Engineer: The target is the ribonuclease P protein component from an Acidobacteriota bacterium, possibly only one domain of it, and the binder is a nanobody. Both chains are numbered straight through from 1.
Target sequence: MPKSISLRKSQEFRTVYEKGKRLDGHFITVFVSPNHLDCHRLGITASRKVSLRAVDRNRLKRLIRETFRLSEIVVSSTEKRYDWVINVKRSLLKVKLADSLKDFQRLISCLAIEEESKTYQAGQEKP
Starting nanobody, our first working design: QVQLQESGGGLVQAGGSLRLSCAASGIISENFIAAWYRQTPGKQRERIAIILVLGFAFYVDSVKGRFTISRDDAKNTMYLQMNSLIPEDTAVYYCNLKLIPDDDYDDFWGRGTQVTVSS

The predicted pose of the binder on its target:
């Protein structure tokens, strides 16, 4: 079967929400939990609390997919592979791709620093 | 439109250093992603270093610790400092710039500059 790069099942989302690390941004909240797969997976939550209009929720999901794709080099540079769940906030409705990127990149830099600290304990230098 | 001009390539002995520059004309936005790629004949172009919108830099393992990407926003110029060069670094090096003005981005590439590392 082809490898899935999307979280689809409610239990997969629940596992990340319950066990994952929470990273709060201005426009998004990112939950991230290590998986035992050979790839990263992404789930996106754009609830009706953010917007009742499906076109708005679809735009926000597209924005997050693009943000994740443009940040893939950062995500793929980690030693571990992760399940990611990104909850969008209402504030994302009023901004563009660059703002979404800045928010995500700020949050994942915290995760990258944490992994480098563990790697540094094993003898590698920080950048 | 935006045009990219690479410079600083050439022939260097193993163990040596080179600094590549990529000057951009016509940049309008501060929101961009810059990267360096390299390509050897018959192989796919490989992204080796990237600077993200907030200025964080990331590298592939084969160059980590030896190469440093940087940018000078005042000069609209990106750099790749390449130290401890080995023959496997021989390639054409390309500068890439993604400008992010709205919900999408515009992608720009330089012409490339040859780097040759002799043993």
């Amino acid at each position: 079967m082809p490898k899935s790069i999307s979280l689809r099942k409610s239990q997969e989302f629940r596992t990340v929400y319950e066990k994952g690390k929470r990273l709060d941004g201005h426009f998004i909240t990112v939950f991230v939990s290590p998986n035992h797969l050979d790839c990263h997976r992404l789930g996106i939550t754009a609830s009706r609390k953010v917007s009742l209009r499906a076109v708005d929720r679809n735009r926000l999901k597209r924005l997050i997919r693009e943000t994740f794709r443009l940040s893939e080099i950062v995500v793929s540079s980690t030693e571990k592979r992760y399940d990611w769940v990104i909850n969008v906030k209402r504030s994302l409705l009023k901004v563009k791709l660059a703002d979404s990127l800045k928010d995500f990149q700020r949050l994942i830099s915290c995760l990258a620093i944490e992994e480098e600290s563990k790697t540094y304990q094993a003898g590698q230098e920080k950048p | 439109q935006v045009q990219l001009q690479e410079s600083g390539g050439g022939l260097v002995q193993a163990g040596g250093s080179l600094r590549l520059s990529c000057a951009a004309s016509g940049i309008i936005s501060e929101n961009f992603i810059a990267a360096w790629y390299r390509q050897t004949p018959g192989k796919q172009r490989e992204r080796i270093a990237i600077i993200l919108v907030l200025g964080f830099a990331f590298y592939v393992d084969s160059v980590k610790g030896r190469f440093t990407i940087s940018r000078d926003d005042a000069k609209n110029t990106m750099y790749l400092q390449m130290n401890s060069l080995i023959p496997e670094d021989t390639a054409v090096y390309y500068c890439n710039l993604k400008l992010i003005p709205d919900d999408d981005y515009d992608d720009f590439w330089g012409r490339g500059t040859q780097v040759t590392v002799s043993s």
The structures and the binding outcomes we discuss are all computed estimates from modelled interfaces, and nothing here has been measured.

Engineer: The first round combines Ile33Gln + Phe58Leu + Ile100Val. Ile33, in CDR1, only grazes the target's Leu70 and Leu101. Phe58, in CDR2, rests on Val74, and Ile100, in CDR3, sits against Leu97, Ala98 and Leu101. Does this variant show enhanced affinity over the working design?

Analyst: No, its predicted affinity is comparable, so the working design stays as it is. Gln33 now hydrogen-bonds to the backbone of the target's Leu70 and to Gln105. Leu58 and Val100 keep the contacts of the residues they replace, while the binder's unchanged Phe56 loses Ser109. The gains and losses may simply cancel.

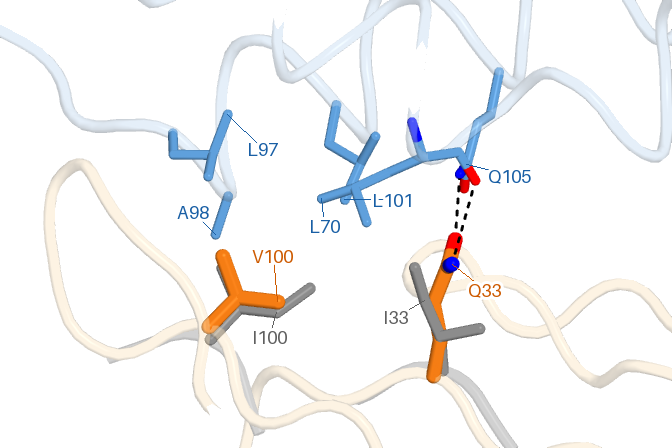
Close-up of Ile33Gln and Ile100Val, with the old side chains in gray, the new ones in orange and the target's Leu70, Leu97, Ala98, Leu101 and Gln105 in blue. Here and below, any dashes link polar atoms that lie close in one sampled model; the text follows the consensus of the predictions, so the two can differ.

Engineer: Next is Ile33Ser + Tyr105Leu. Ile33 is the same lightly touching CDR1 residue. Tyr105, in CDR3, hydrogen-bonds to the target's Arg69 and lies against Arg69 and Leu70. Does the pair tighten or loosen the complex?

Analyst: It loosens the modelled complex, by a large margin, and neither change is kept. The model gives no dependable placement for either new residue. One likely factor is that leucine has no hydroxyl or aromatic ring, so it cannot replace tyrosine's hydrogen bond to Arg69. Ser33 changes too, so the blame can't be assigned.

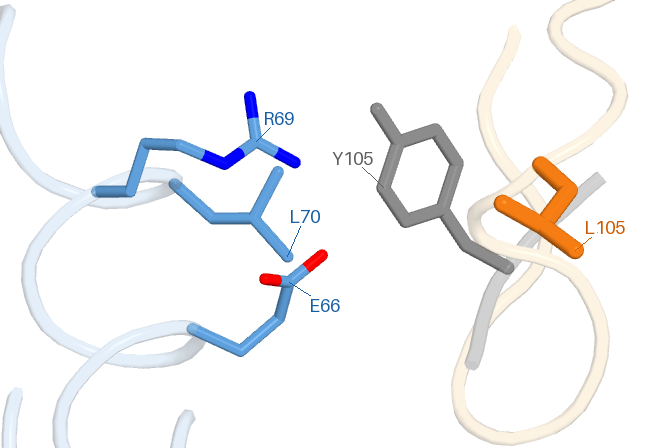
Close-up of Tyr105Leu, the variant laid onto the earlier design's pose, with the target's Glu66, Arg69 and Leu70.

Engineer: Now Leu54Gln + Ile100Trp. Leu54, in CDR2, packs along the target's Lys102 and Arg106, and Ile100 covers Leu97, Ala98 and Leu101. Would this leave the nanobody binding any differently from the working design?

Analyst: Yes, much more weakly, according to the prediction, so the working design is unchanged. No reliable contacts can be read for the new side chains. Tryptophan is far bulkier than isoleucine and may not fit where Ile100 sat, though the glutamine could equally be at fault.

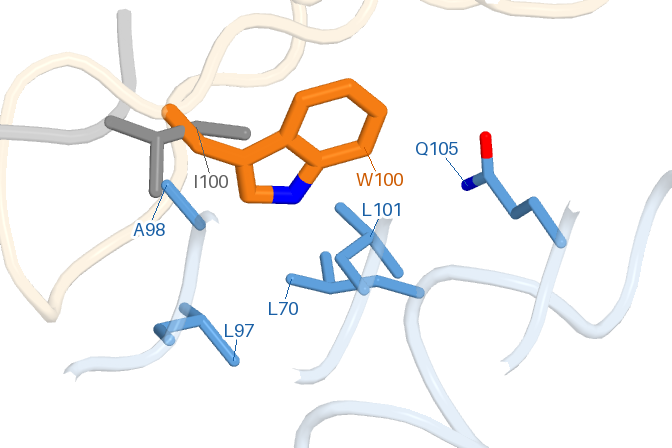
Close-up of Ile100Trp, with the target's Leu70, Leu97, Ala98, Leu101 and Gln105.

Engineer: This round has Ile50Lys + Ile100Leu + Asp104Thr. Ile50, in CDR2, rests on the target's Ile73. Ile100 is the CDR3 residue on Leu97, Ala98 and Leu101, and Asp104, also in CDR3, sits near Glu66, which has the same negative charge. Is affinity enhanced over the working design?

Analyst: No, it is greatly diminished in the prediction, and all three changes are dropped. The modelled interface is too uncertain to assign new contacts. Lys50 would set a charge against greasy Ile73, a plausible cost, but the three changes are not separated.

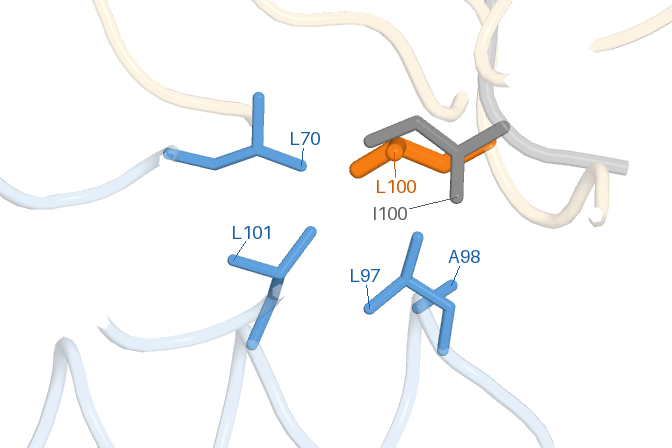
Close-up of Ile100Leu, the variant laid onto the earlier design's pose, with the target's Leu70, Leu97, Ala98 and Leu101.

Engineer: Then Leu52Pro + Val53Leu, neighbors in CDR2. Leu52 touches the target's Val74 and Gln105, and Val53 touches Lys102. Does the complex tighten or loosen?

Analyst: It loosens severely in the model, so Leu52 and Val53 stay. Neither new residue settles into a trustworthy position. Proline is compact and rigid, so it probably can't reach as leucine does. This says little about Leu53 by itself.

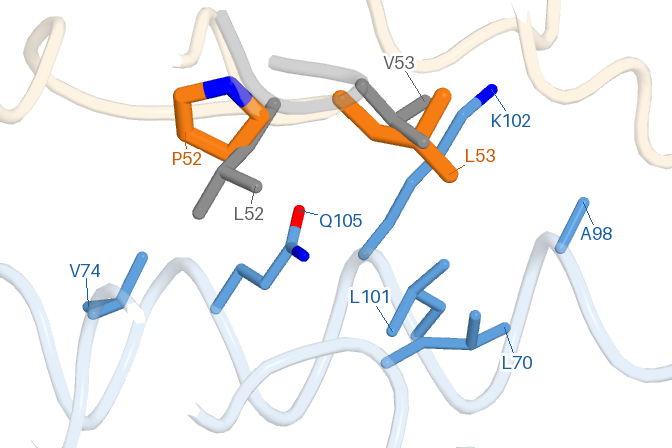
Close-up of Leu52Pro and Val53Leu, with the target's Leu70, Val74, Ala98, Leu101, Lys102 and Gln105.

Engineer: Next, Ile33His + Val53Ile + Ile100Arg. The old residues are the grazing Ile33, Val53 against the target's Lys102, and Ile100 against Leu97, Ala98 and Leu101. Does the variant bind any differently?

Analyst: Yes, far more weakly, as predicted, and the working design carries on without these changes. The new contacts can't be resolved. Arg100 would bring a positive charge to a mostly greasy patch, which may be costly, but His33 and Ile53 came with it.

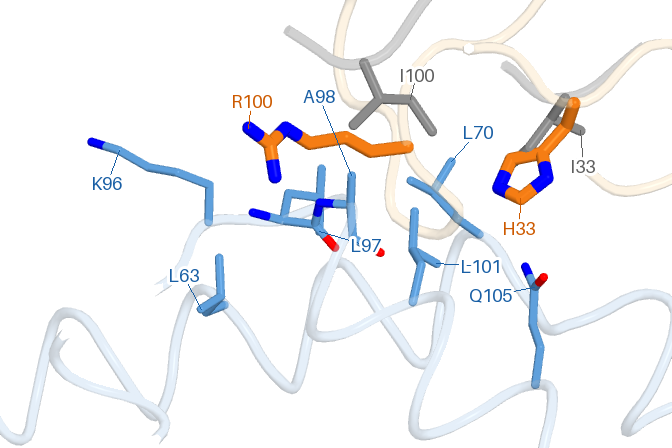
Close-up of Ile33His and Ile100Arg, the variant laid onto the earlier design's pose, with target residues including Leu70, Leu97, Ala98 and Leu101.

Engineer: Now Ile50Phe + Asp104His. Ile50 packs against the target's Ile73, and Asp104 faces the like charge of Glu66. Does this pair show enhanced affinity?

Analyst: No, the predicted affinity drops sharply, and both original residues remain. The model offers no firm placement for either replacement. Phenylalanine is still greasy but larger, so crowding at position 50 is possible. Removing Asp104's negative charge does not rescue this combination.

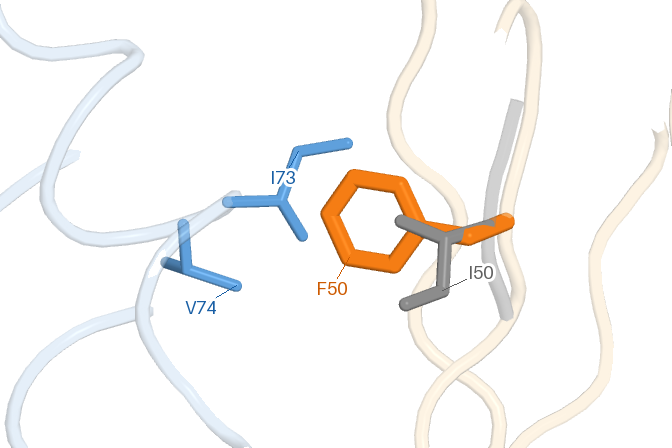
Close-up of Ile50Phe, with the target's Ile73 and Val74.

Engineer: This round is Leu54Glu + Asp102Trp. Leu54 lies along the target's Lys102 and Arg106. Asp102, in CDR3, pairs with Leu97 backbone to backbone. Tighter or looser?

Analyst: Much looser in the computed complex, so neither change goes forward. The new contacts are unclear. Glu54 has the opposite charge to Lys102 and Arg106, yet that attraction is evidently not enough here. Losing leucine's greasy surface may matter, though Trp102 could be responsible instead.

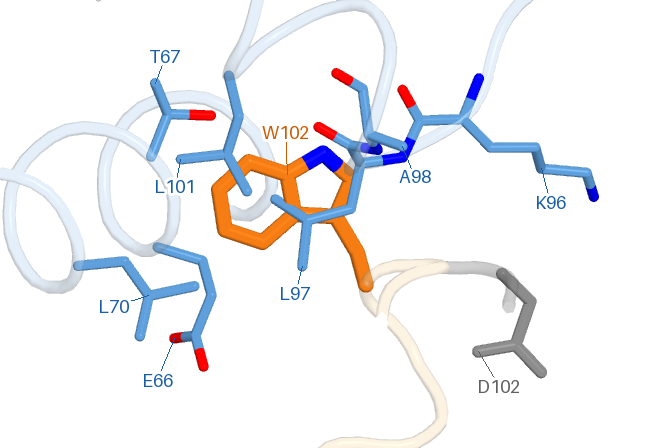
Close-up of Asp102Trp, the variant laid onto the earlier design's pose, with target residues including Lys96, Leu97 and Ala98.

Engineer: Next comes Asp103Glu + Asp104Glu in CDR3. Asp103 makes a salt bridge with the target's Arg59 and packs on Leu63, while Asp104 sits near Glu66. Would the nanobody bind any differently?

Analyst: Yes, more weakly, the model predicts, and both aspartates stay. Glu103 keeps the salt bridge to Arg59 but loses Leu63, and Glu104 only brushes Leu97. Elsewhere the binder's Phe58 gains Ser109, and Asp102 gains a salt bridge with Lys96. Those extras don't compensate, perhaps because the longer glutamate fits less snugly beside Leu63.

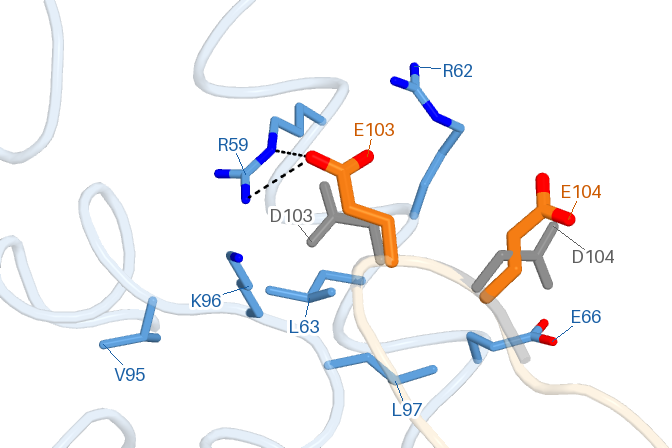
Close-up of Asp103Glu and Asp104Glu, with target residues including Arg59, Leu63, Glu66, Lys96 and Leu97.

Engineer: Then Ile33Val + Asp102Ser. Ile33 lightly touches the target's Leu70 and Leu101, and Asp102 has its backbone pairing with Leu97. Is affinity enhanced?

Analyst: No, it is strongly diminished by prediction, and the working design stands. Neither new residue has a dependable pose. Ile33Val is a mild change and serine is small, so the known contacts don't explain so large a loss.

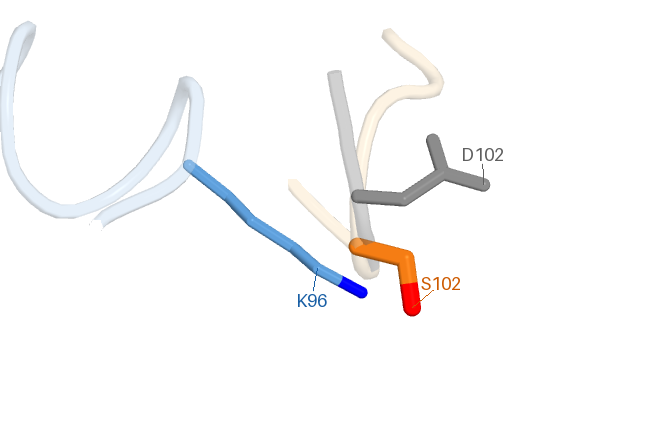
Close-up of Asp102Ser, with the target's Lys96.

Engineer: Now two aromatics in CDR3, Asp102Tyr + Asp103Phe. Asp102 pairs with the backbone of the target's Leu97, and Asp103 holds Arg59 by a salt bridge and touches Leu63. Does the complex tighten or loosen?

Analyst: It loosens markedly in the model, and both changes are discarded. The new arrangement can't be trusted in detail. Phenylalanine has no charge, so the salt bridge to Arg59 must go, which is a likely part of the loss. Tyr102's share is unknown.

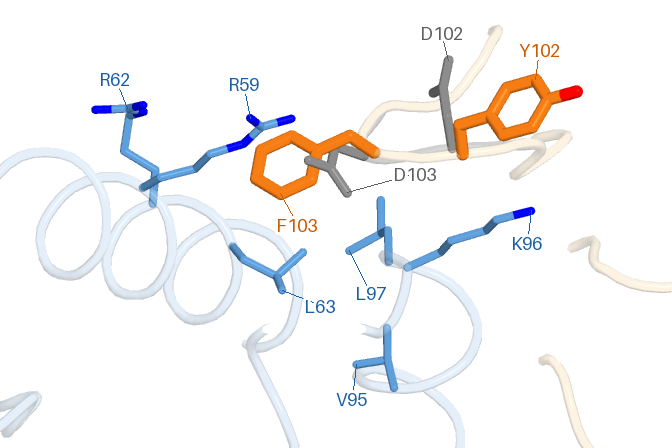
Close-up of Asp102Tyr and Asp103Phe, with target residues including Arg59, Leu63, Lys96 and Leu97.

Engineer: This round is Phe58Tyr + Asp102Gly. Phe58 rests on the target's Val74, and Asp102 contributes its backbone pairing with Leu97. Any different from the working design?

Analyst: Yes, it is predicted to bind more strongly, so Tyr58 and Gly102 both enter the working design. Tyr58 now touches Ile73 as well as Val74, and Gly102 keeps the backbone pairing. That pairing doesn't need aspartate's side chain, which may be why glycine is tolerated. How the gain divides between the two is unknown.

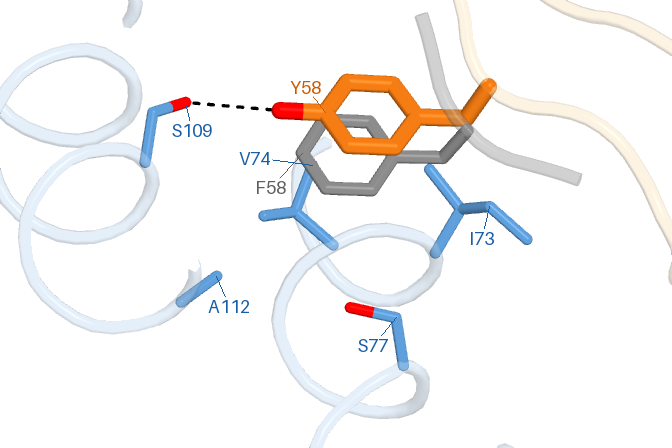
Close-up of Phe58Tyr, with target residues including Ile73, Val74, Ser77 and Ser109.

Engineer: Starting from that design, take Ile50Thr + Ile100Thr + Asp104Arg. Ile50 packs on the target's Ile73, Ile100 now on Leu97 and Ala98, and Asp104 remains near Glu66. Does this enhance affinity?

Analyst: No, the predicted affinity is diminished, and the working design keeps all three original residues. Both threonines touch the same target residues as before, and Arg104 merely skims Leu97, with no salt bridge to Glu66. Threonine is smaller and more polar than isoleucine, so its packing is probably poorer even where the contacts persist.

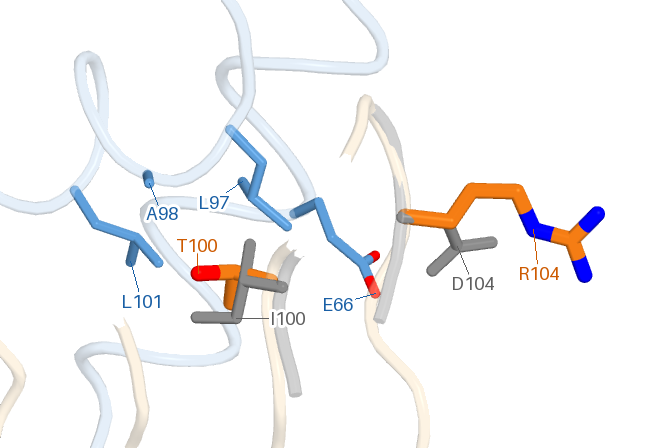
Close-up of Ile100Thr and Asp104Arg, with the target's Glu66, Leu97, Ala98 and Leu101.

Engineer: Next, Asn31Asp + Phe32Val in CDR1. Asn31 packs on the target's Ala98 and hydrogen-bonds to Lys102, while Phe32 has no lasting contact with the target. Tighter or looser?

Analyst: Neither; the modelled binding is essentially unchanged, and the working design keeps Asn31 and Phe32. Asp31 stays on Ala98 and exchanges the hydrogen bond for a salt bridge with Lys102. Val32 still makes no lasting contact. One polar link probably just replaces another.

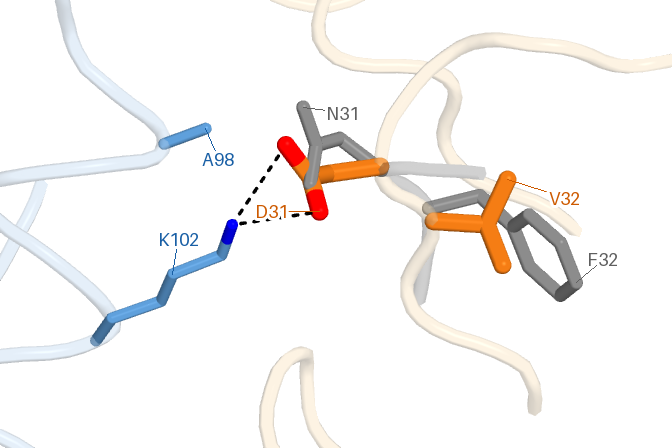
Close-up of Asn31Asp and Phe32Val, with the target's Ala98 and Lys102.

Engineer: Now Leu52Tyr + Val53Leu + Asp104Gly. In the current model Leu52 touches the target's Gln105, Val53 touches Leu101 and Lys102, and Asp104 still faces Glu66. Would the nanobody bind any differently?

Analyst: Yes, more strongly, the model predicts, and all three changes join the working design. Tyr52 hydrogen-bonds to the backbone of Leu70 and packs on Ser71, Val74 and Gln105. Leu53 adds Ala98 to its neighbors, and Gly104 lightly meets Leu97. Ile33 also reaches Leu101, and Phe56 reaches Gln105. Larger side chains at 52 and 53 likely cover more of the target, though losing the like charge at 104 may contribute too.

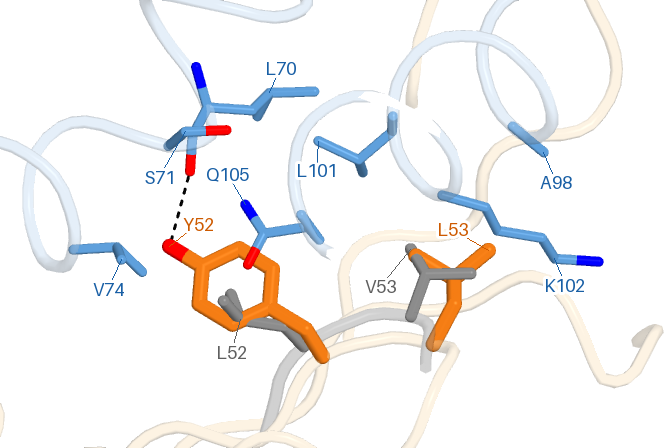
Close-up of Leu52Tyr and Val53Leu, with target residues including Leu70, Ser71, Val74, Leu101 and Gln105.

Engineer: From there, Lys98Asp + Asp103Arg + Gly104Val, all in CDR3. Lys98 packs on the target's Leu70, Asp103 has its salt bridge with Arg59 and contact with Leu63, and Gly104 lightly meets Leu97. Is affinity enhanced?

Analyst: No, it is far lower in the prediction, and none of the three is kept. No new contacts can be assigned with confidence. Arg103 would put a positive charge opposite Arg59, replacing attraction with repulsion, a probable contributor among three changes.

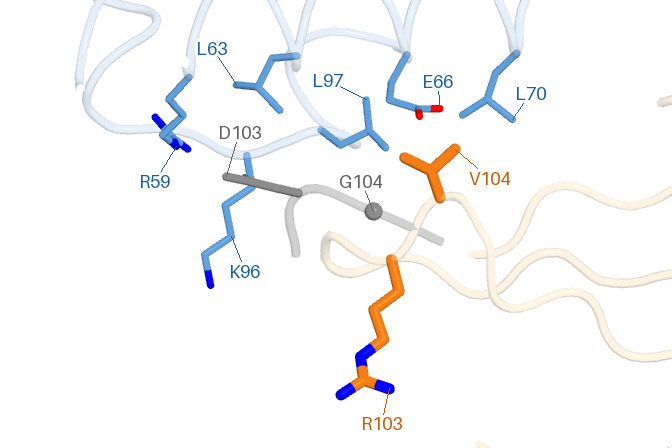
Close-up of Asp103Arg and Gly104Val, the variant laid onto the earlier design's pose, with target residues including Arg59, Leu63, Glu66 and Leu97.

Engineer: Then Leu53Gly + Tyr58Phe in CDR2. Leu53 packs on the target's Ala98, Leu101 and Lys102, and Tyr58 on Val74. Does the complex tighten or loosen?

Analyst: It loosens greatly in the model, so Leu53 and Tyr58 remain. The variant's interface is not clearly defined. Glycine has no side chain to fill leucine's place, which probably hurts. Phenylalanine served at 58 in the starting design, but its effect here isn't isolated.

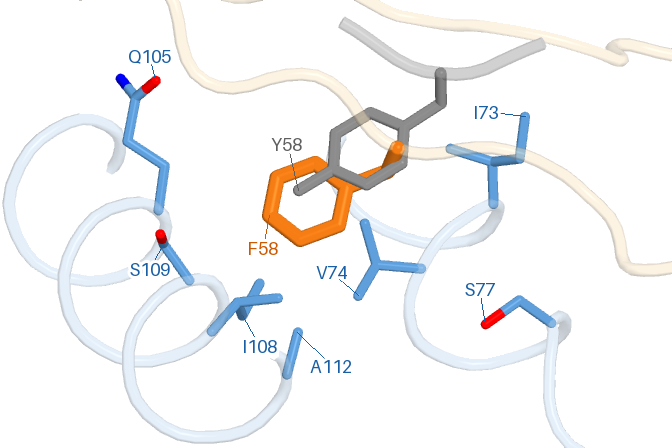
Close-up of Tyr58Phe, with target residues including Ile73, Val74, Ser77 and Ser109.

Engineer: This one is Asn31Asp + Tyr52Leu + Ala57Lys. Asn31 sits on the target's Ala98. Tyr52 hydrogen-bonds to the backbone of Leu70 and packs on Ser71, Val74 and Gln105. Ala57, in CDR2, has no lasting contact. Any different from the working design?

Analyst: Yes, weaker by prediction, and the working design is unchanged. Asp31 gains a salt bridge with Lys102, but Leu52 keeps only Val74 and Gln105, and Lys57 finds no lasting contact. Tyr58 picks up Ile73, while Ile33 loses Leu70 and Leu101 and Phe56 loses Gln105. The smaller, nonpolar Leu52 can't replace tyrosine's hydrogen bond, a likely part of the loss.

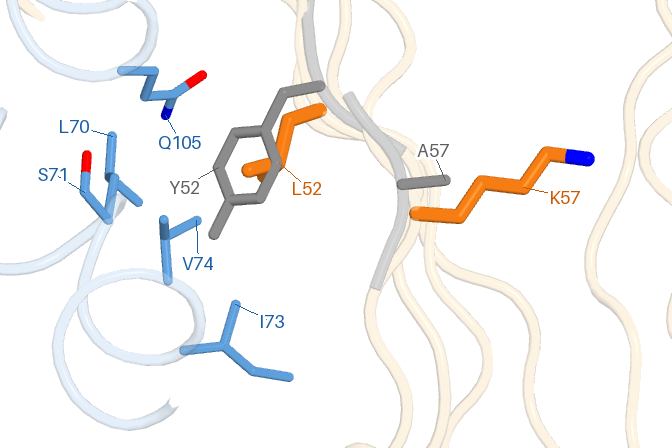
Close-up of Tyr52Leu and Ala57Lys, with the target's Leu70, Ser71, Ile73, Val74 and Gln105.

Engineer: So which design is best overall, and what does it carry?

Analyst: It is the one with Leu52Tyr + Val53Leu + Phe58Tyr + Asp102Gly + Asp104Gly. It is predicted to bind far better than the start, with moderate confidence in its modelled interface.
Final nanobody sequence: QVQLQESGGGLVQAGGSLRLSCAASGIISENFIAAWYRQTPGKQRERIAIIYLLGFAYYVDSVKGRFTISRDDAKNTMYLQMNSLIPEDTAVYYCNLKLIPGDGYDDFWGRGTQVTVSS

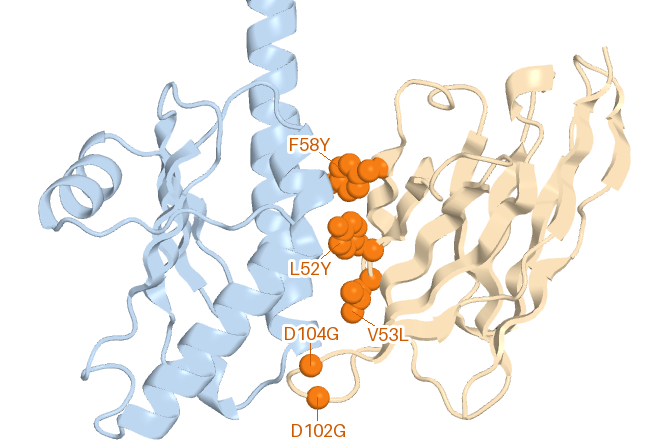
The whole final complex, with the target in pale blue, the nanobody in pale orange and the side chains that differ from the start as orange spheres.

Engineer: What does this target want from a binder?

Analyst: The predictions favor a broad, mostly greasy CDR2 surface against the target's helices. Position 52 suits a tyrosine that can pack and reach the backbone of Leu70. Position 53 suits leucine alongside Tyr52, and 54 seems to want leucine, since both polar replacements came in failing pairs. Position 58 takes an aromatic, with tyrosine in the best design. Isoleucine remains the choice at 50, where lysine, phenylalanine and threonine all appeared in weaker combinations.

In CDR3, position 100 favors a modest greasy side chain. Isoleucine is the safe choice, and valine held up in a neutral combination. Position 103 wants aspartate, which both pairs with Arg59 and packs on Leu63. Glycine works at 102, where the backbone does the pairing, and at 104, beside the negative Glu66. Keeping Tyr105 and Lys98 against Leu70 is prudent, though neither was tested alone.

In CDR1, Asn31 or aspartate seems acceptable. The things to avoid are bulk or charge at 100, loss of the negative charge at 103, and proline at 52. Most changes came in groups, so these are leanings to test one at a time.